Designing a nanobody against a PqqD family protein

A tyrosine stands out at this binding site, set on a strand beside a helix rich in hydrophobic side chains. It belongs to the target, an HPr-rel-A system PqqD family protein from Bacteroidota. All structures and outcomes here are computed predictions about the interface, not measurements.

Target sequence: MRIKPTIAINDNGFLFDPNTGESYTTNPVGREIVFHLKNGMQENEIKEEIRARYDVEEITLEKNMIDFFAMLKHYNLSEEKDK

Starting nanobody: QVQLVESGGGLVQAGGSLRLSCAASGLTSSTYAIAWFRRAPGKEREFVAAISWSSGSTYYADSVKGRFTISRDHAKNTVSLQMNSLRPEDTAVYYCAAADGDFIGFINLPLFYDYWGQGTRVTVSA

Here is the predicted structure of the unmutated complex.
């Protein structure tokens, strides 16, 4: 999964879709995930990075990451890599 | 069971103030986002403000920054929205919403929130 190149992103967790005019604001962990996706990090790598920085149980993080990625897809902010 | 009950809605003149309250019960973890959304007739729900229950970090829609203040009271299990300098375009039903146990999310999106109150009506007359 990657963030669509048409989505405007700033370092504060703000995303803007110019095609729909919709804005999105993440919490601090969501901001880190969006940043890692923008830089080409894979989902498993992102999970390990978050676990290293935050005191969170793995099963809780996995559930939250699945839900977050589903939201990215639902709002058409992401695209799958061809492979 | 999480329950959210809004109160404090009413009729107010433009330039006036109103304070909304959201009573939350049944929260099962310490990691909540609690937010206010509003829906004007013929429009979609619009994000107004949110607060992290544990950290107290706040978020505001651009249309309300500087006029509205969200706050929390741990002792009363309430989240409040102080609305100042009200305008006719602030007329809407205001909903309290909560995301329980969320670690990661888009705080301005309705889909992020698991629980919703019934709403309280605010009417701002010219």
């Amino acid at each position: 999964m990657r963030i669509k190149p048409t989505i405007a992103i700033n370092d504060n967790g703000f995303l803007f879709d110019p095609n729909t005019g919709e804005s999105y604001t993440t919490n601090p962990v969501g901001r880190e995930i969006v940043f890692h996706l923008k830089n080409g990090m894979q989902e498993n790598e992102i999970k390990e990075e978050i676990r290293a920085r935050y005191d969170v149980e793995e099963i809780t993080l996995e559930k939250n990451m699945i839900d977050f990625f589903a939201m990215l897809k639902h709002y058409n902010l992401s695209e799958e890599k061809d492979k | 069971q999480v329950q959210l009950v809004e109160s404090g809605g009413g009729l107010v003149q433009a330039g006036g103030s109103l304070r909304l309250s959201c009573a939350a019960s049944g929260l099962t973890s310490s990691t909540y986002a609690i937010a206010w959304f509003r829906r004007a007739p013929g429009k979609e729900r619009e994000f107004v403000a949110a607060i992290s229950w544990s950290s107290g970090s706040t978020y505001y829609a651009d249309s309300v920054k500087g006029r509205f203040t969200i706050s929390r009271d741990h002792a009363k299990n309430t989240v409040s929205l102080q609305m100042n300098s009200l305008r006719p375009e602030d007329t809407a039903v205001y909903y309290c919403a909560a995301a329980d146990g969320d670690f990661i999310g888009f705080i301005n999106l309705p889909l992020f929130y698991d629980y919703w109150g019934q709403g309280t009506r605010v009417t701002v007359s010219a």

Residues are numbered sequentially along each chain, not by an antibody scheme. The starting binder, our first running best, meets the target mainly through its CDR3 loop, where all the mutations below lie. The loop follows the target strand from Ser23 to Thr25 and reaches the helices bearing Val29 and Phe68. From CDR2, binder Tyr59 rests on target Thr25.

Problem 1. Binder Gly101 grazes target Asn64, while binder Asn108 hydrogen-bonds to the backbone of target Ser23 and Thr25. How does G101L/N108P change affinity?

Solution. It probably lowers it sharply, and no reliable binding pose emerges. Proline cannot make asparagine's hydrogen bonds, a plausible cause, although either mutation could be responsible.

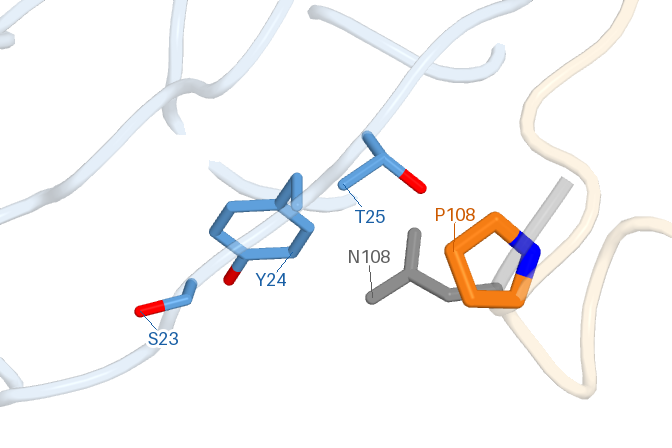
N108P beside target Ser23, Tyr24 and Thr25, with the old side chain gray, the new one orange and target residues blue. These views use one predicted model apiece and draw its polar contacts as dashes; the text follows the consensus of the predictions, so the two can differ.

Problem 2. Binder Ile107 lies against target Thr25, their backbones hydrogen-bonded, and binder Phe112 touches target Met71. Is the effect of I107S/F112G on affinity positive, negative or null?

Solution. Negative, by prediction. The binder's placement becomes uncertain. Both mutations remove hydrophobic surface, which may explain the loss, but their shares cannot be separated.

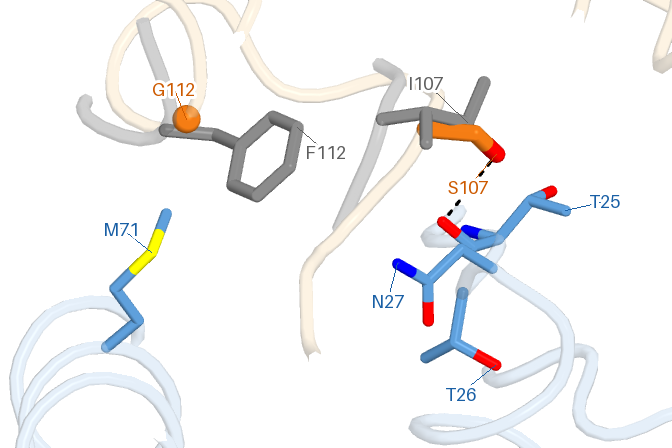
I107S/F112G with target Thr25, Thr26, Asn27 and Met71.

Problem 3. The backbone of binder Gly105 hydrogen-bonds to Asn27, in a target loop. Would you keep G105N or drop it?

Solution. Drop it; predicted binding suffers badly. The complex cannot be modelled with confidence. Perhaps the loop needs glycine's small size or backbone freedom to approach so closely.

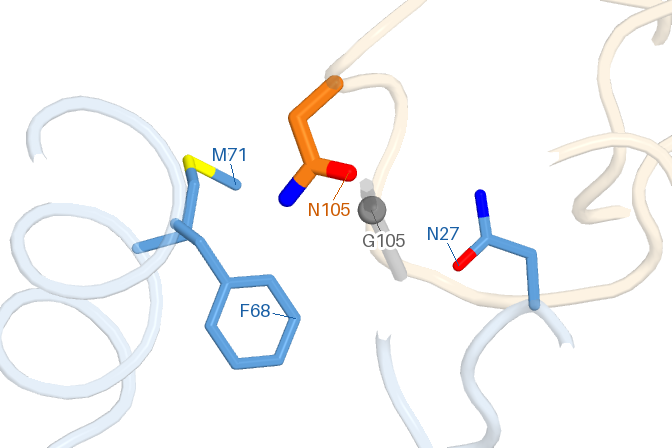
G105N with target Asn27, Phe68 and Met71.

Problem 4. Binder Gly101 only brushes Asn64, on a target helix. Would you expect G101S to destabilise the complex?

Solution. No, the complex is likely stabilised, and G101S joins the running best. Serine's contact is just as faint, while binder Phe103 loses touch with target Leu61 and binder Ile104 with target Met65. The contacts do not explain the gain.

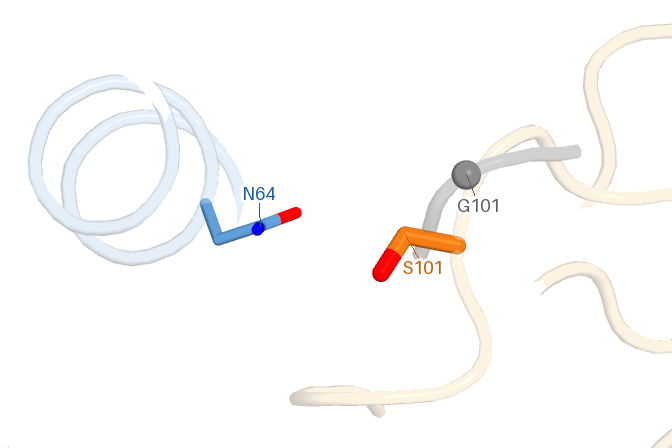
G101S with target Asn64.

Problem 5. Binder Ser101 scarcely reaches target Asn64, and binder Asn108 bonds to the target strand's backbone. How would you summarise the binding consequence of S101A/N108Y?

Solution. Greatly reduced binding is predicted, with no dependable pose. Trading a small amide for a bulky ring could break the bonds to the strand, though this trial alone cannot assign blame.

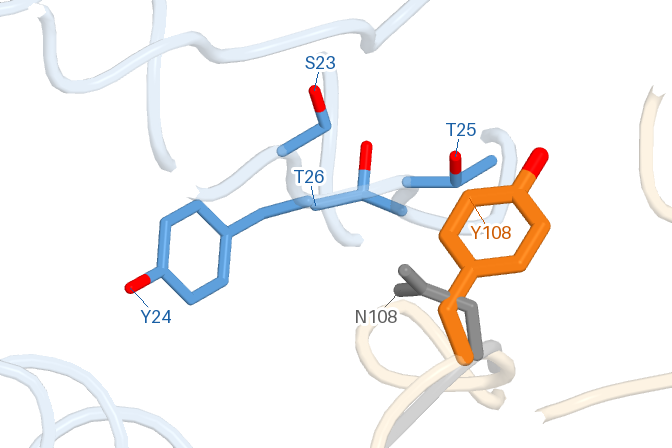
N108Y laid onto the earlier design's pose, with target Ser23 through Thr26.

Problem 6. Binder Phe112 leans on Met71 of the target helix. How does F112Y change affinity?

Solution. It probably raises it, and F112Y is carried forward. The ring still meets target Met71, a favorable pairing of an aromatic with a sulfur-bearing side chain. The hydroxyl has no evident target partner, so the reason for the gain is unclear.

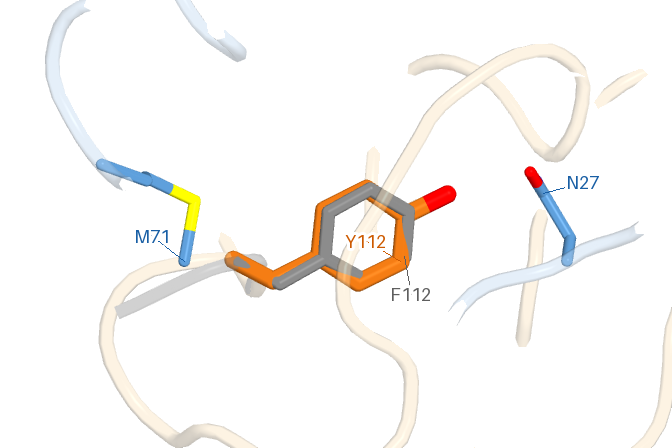
F112Y with target Asn27 and Met71.

Problem 7. Binder Asp102 bonds through its backbone to target Asn27, and binder Phe106 sits among target Tyr24, Thr26, Phe68, Met71 and Leu72. Is the effect of D102S/F106L positive, negative or null?

Solution. The predicted effect is positive, and both mutations enter the running best. Ser102 hydrogen-bonds to target Asn64, and Leu106 keeps all those neighbours except Leu72. Binder Phe103 leaves target Ile50 and Tyr54 and engages Asn64, binder Ile104 regains target Met65, and binder Leu109 loses target Met71. The new bonding or an easier fit may help; neither mutation earns sole credit.

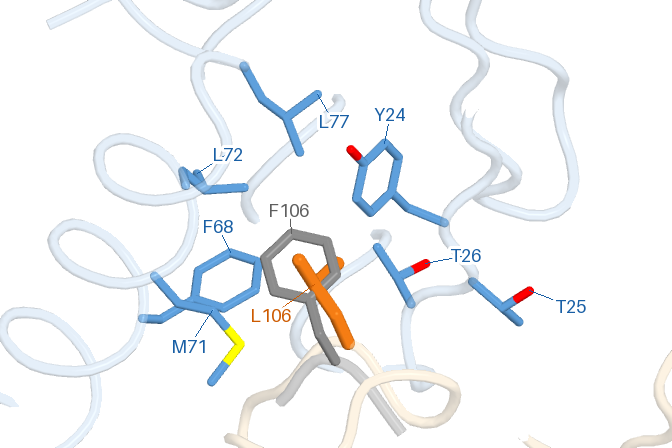
F106L with target residues including Tyr24, Phe68, Met71 and Leu72.

Problem 8. Binder Ile107 pairs backbones with target Thr25 and presses against both Thr25 and Asn27. Would you keep I107A or drop it?

Solution. Drop it; modelled binding is far poorer, and the pose is uncertain. Alanine could make the same backbone bond, which suggests that isoleucine's branched side chain matters, through packing or by favoring an extended backbone.

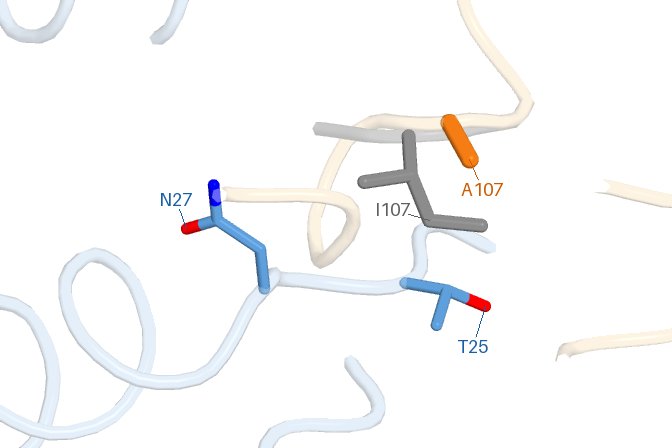
I107A laid onto the earlier design's pose, with target Thr25 and Asn27.

Problem 9. Binder Ser101 lies just within reach of target Lys63 and Asn64. Would you expect S101D to destabilise the complex?

Solution. No, predicted stability stays about the same, and the running best retains serine. Aspartate forms a salt bridge with target Lys63 but also approaches target Asp67, so attraction and repulsion may cancel.

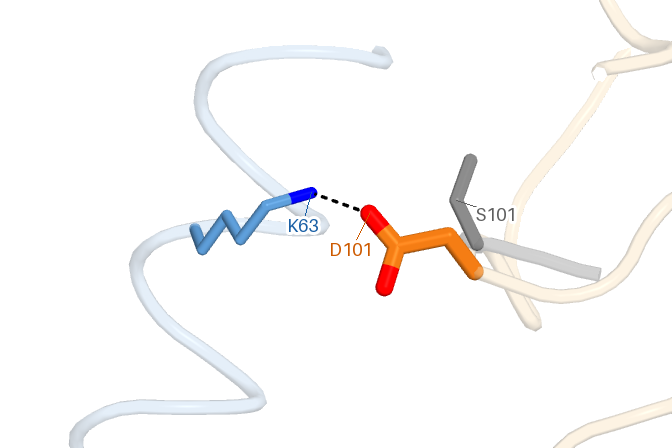
S101D with target Lys63.

Problem 10. Binder Leu106 nestles among target Tyr24, Thr26, Phe68 and Met71. What is the binding consequence of L106H?

Solution. Much weaker predicted binding, without a trustworthy pose. Histidine's polar ring probably gives up water and finds little compensation in this largely hydrophobic pocket.

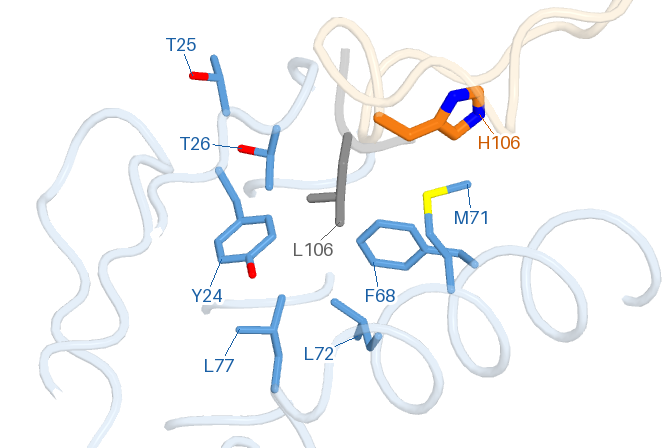
L106H laid onto the earlier design's pose, with target residues including Tyr24, Phe68 and Met71.

Problem 11. Binder Ile107 covers target Thr25 and Asn27, where the strand becomes a loop. How does I107R change affinity?

Solution. It probably lowers it greatly. Arginine keeps the backbone bond to target Thr25 and adds a hydrogen bond to the backbone of Thr26, but the packing disappears. As with alanine, losing isoleucine's close fit seems costly.

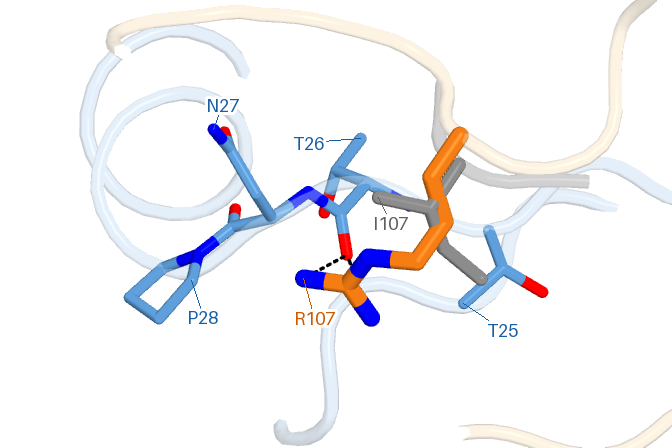
I107R with target Thr25 through Pro28.

Problem 12. Binder Ser102 hydrogen-bonds to target Asn64. Is the effect of S102L on affinity positive, negative or null?

Solution. Strongly negative, as computed. Leucine contacts target Asn64 and Asp67, but the hydrogen bond is gone. Covering polar groups with a hydrocarbon side chain is likely a poor exchange.

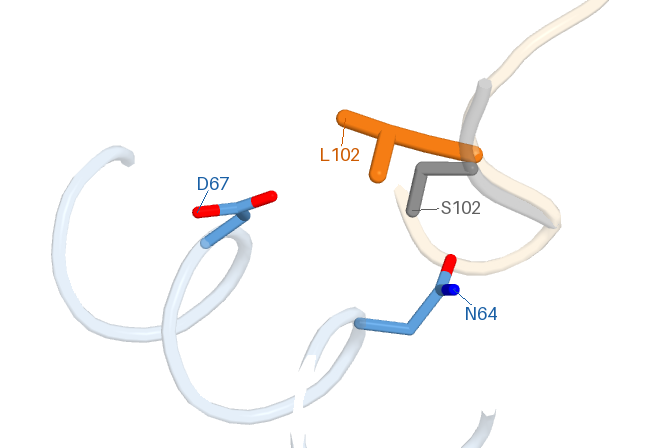
S102L with target Asn64 and Asp67.

Problem 13. Binder Ile104 fits between target helices, touching Val29, Ile33, Asn64, Met65 and Phe68. Would you keep I104T or drop it?

Solution. Drop it; binding is expected to suffer heavily. Threonine bonds to the backbone of target Gly30 but loses Met65. Although binder Phe103 and Leu109 recover earlier contacts, this hollow apparently prefers a larger, nonpolar occupant.

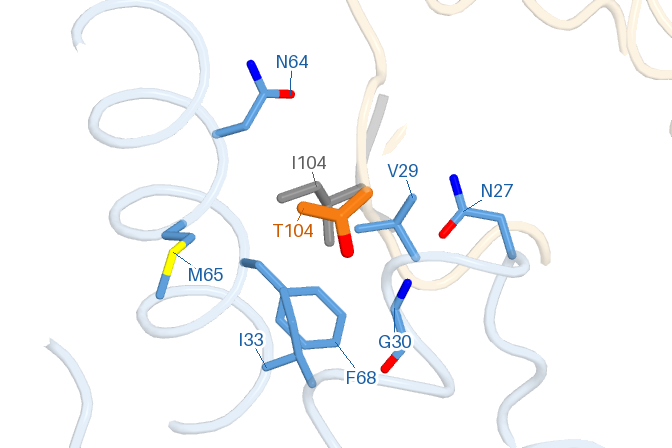
I104T with target residues including Val29, Gly30, Ile33, Met65 and Phe68.

Problem 14. Binder Asn108 lies along target Tyr24 and Thr25, bonding to the backbone of Ser23 and Thr25. Would you expect N108Y alone to destabilise the complex?

Solution. Yes, severe destabilisation is predicted, and no convincing pose is found. The tyrosine is thus enough to do harm without S101A, probably because it cannot reproduce the amide's hydrogen bonds.

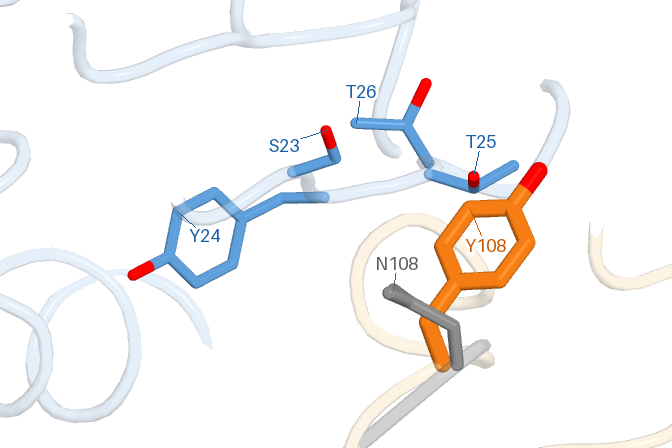
N108Y laid onto the earlier design's pose, with target Ser23 through Thr26.

Problem 15. Binder Gly105 holds target Asn27 through backbone hydrogen bonds. How would you summarise the binding consequence of G105S?

Solution. Markedly reduced binding in the model. Serine keeps those bonds and adds another to target Asn27, and binder Ser102 and Phe103 gain contacts, yet binder Leu106 comes away from target Tyr24. Together with G105N, this suggests that a side chain here disturbs the loop's seating.

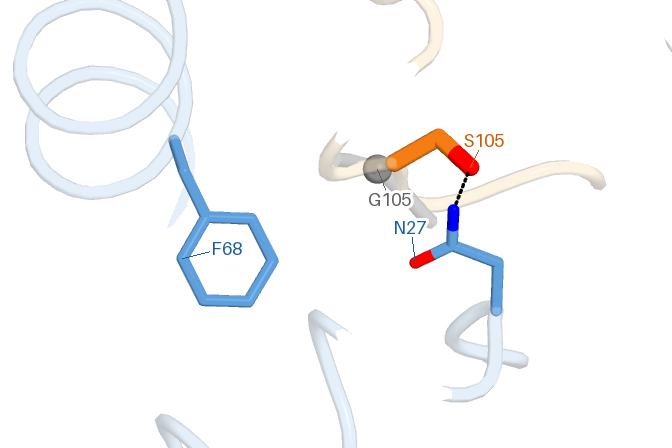
G105S with target Asn27 and Phe68.

Problem 16. Binder Leu109 touches the target's Tyr24 and Tyr75, spanning strand and helix. How does L109V change affinity?

Solution. It is predicted to raise it greatly, and L109V joins the running best. Valine touches both tyrosines, and binder Leu106 now reaches target Leu72. The shorter side chain may let the loop settle more snugly.

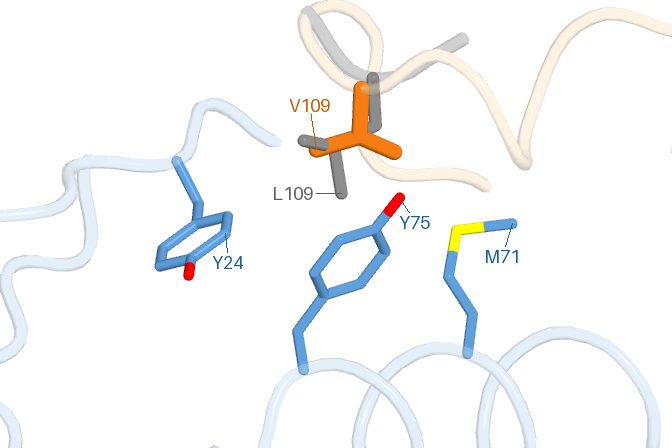
L109V with target Tyr24, Met71 and Tyr75.

Problem 17. Binder Leu106 now contacts target Tyr24, Thr26, Phe68, Met71 and Leu72. Is the effect of L106F positive, negative or null?

Solution. Very negative for predicted affinity. Phenylalanine additionally reaches target Leu15 and Leu77, so lost contacts at this position are not the explanation. The ring may crowd the pocket in the present loop, even though earlier designs accommodate it.

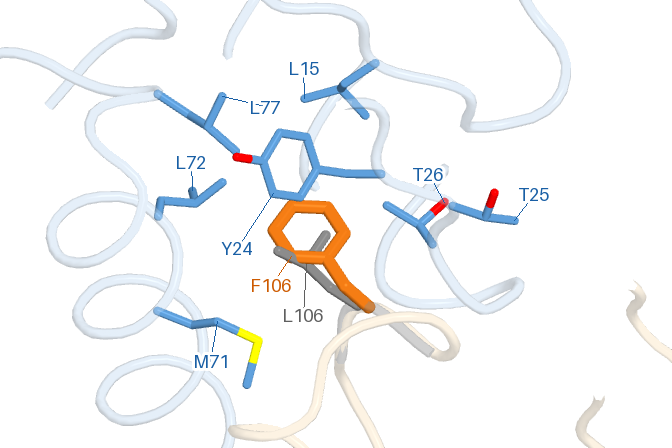
L106F with target residues including Leu15, Tyr24, Leu72 and Leu77.

Problem 18. Binder Asn108 bridges the backbone of target Ser23 and Thr25. Would you keep N108R or drop it?

Solution. Drop it; computed binding falls steeply. Arginine merely skims target Tyr24 and Thr25, and the hydrogen bonds vanish. Polarity alone seems insufficient without asparagine's length and geometry.

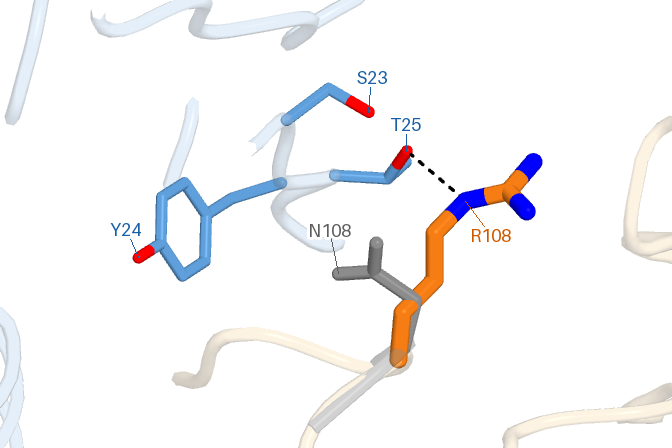
N108R with target Ser23, Tyr24 and Thr25.

The best design overall carries G101S/D102S/F106L/L109V/F112Y. Its interface is confidently modelled, and it is predicted to bind far better than the start.

Final sequence: QVQLVESGGGLVQAGGSLRLSCAASGLTSSTYAIAWFRRAPGKEREFVAAISWSSGSTYYADSVKGRFTISRDHAKNTVSLQMNSLRPEDTAVYYCAAADSSFIGLINVPLYYDYWGQGTRVTVSA

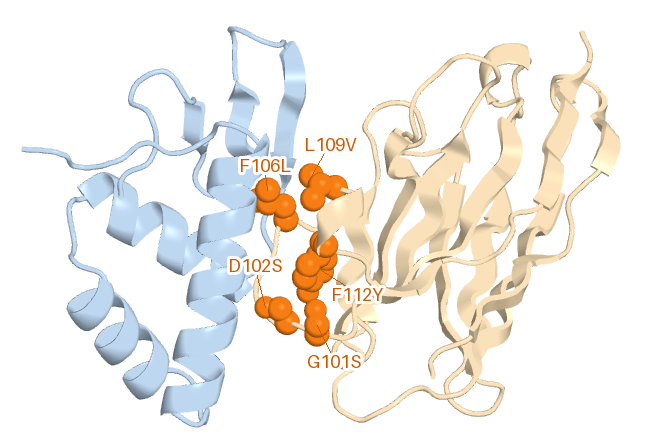
The whole final complex, with the target pale blue, the binder pale orange and side chains that differ from the start as orange spheres.

The predictions favor a CDR3 that hydrogen-bonds along the target's strand and adjoining loop while filling the hydrophobic surface beside them. Along that edge, the binder does best with glycine at 105, branched isoleucine at 107 and asparagine's short amide at 108. For the hydrophobic surface, the predictions prefer well-fitted aliphatic side chains: binder Ile104, Leu106 and Val109. Binder Tyr59, Phe103 and Leu111 also pack against the target, though no trial varies them. At the margins, the favored binder residues are Ser101, Ser102 with its bond to target Asn64, and Tyr112 against target Met71.

The predictions argue against a side chain at binder position 105, polar residues at 104 or 106, leucine at 102, a return to phenylalanine at 106, and replacing Ile107 or Asn108. In these models, an extra hydrogen bond or contact is no guarantee of a better fit.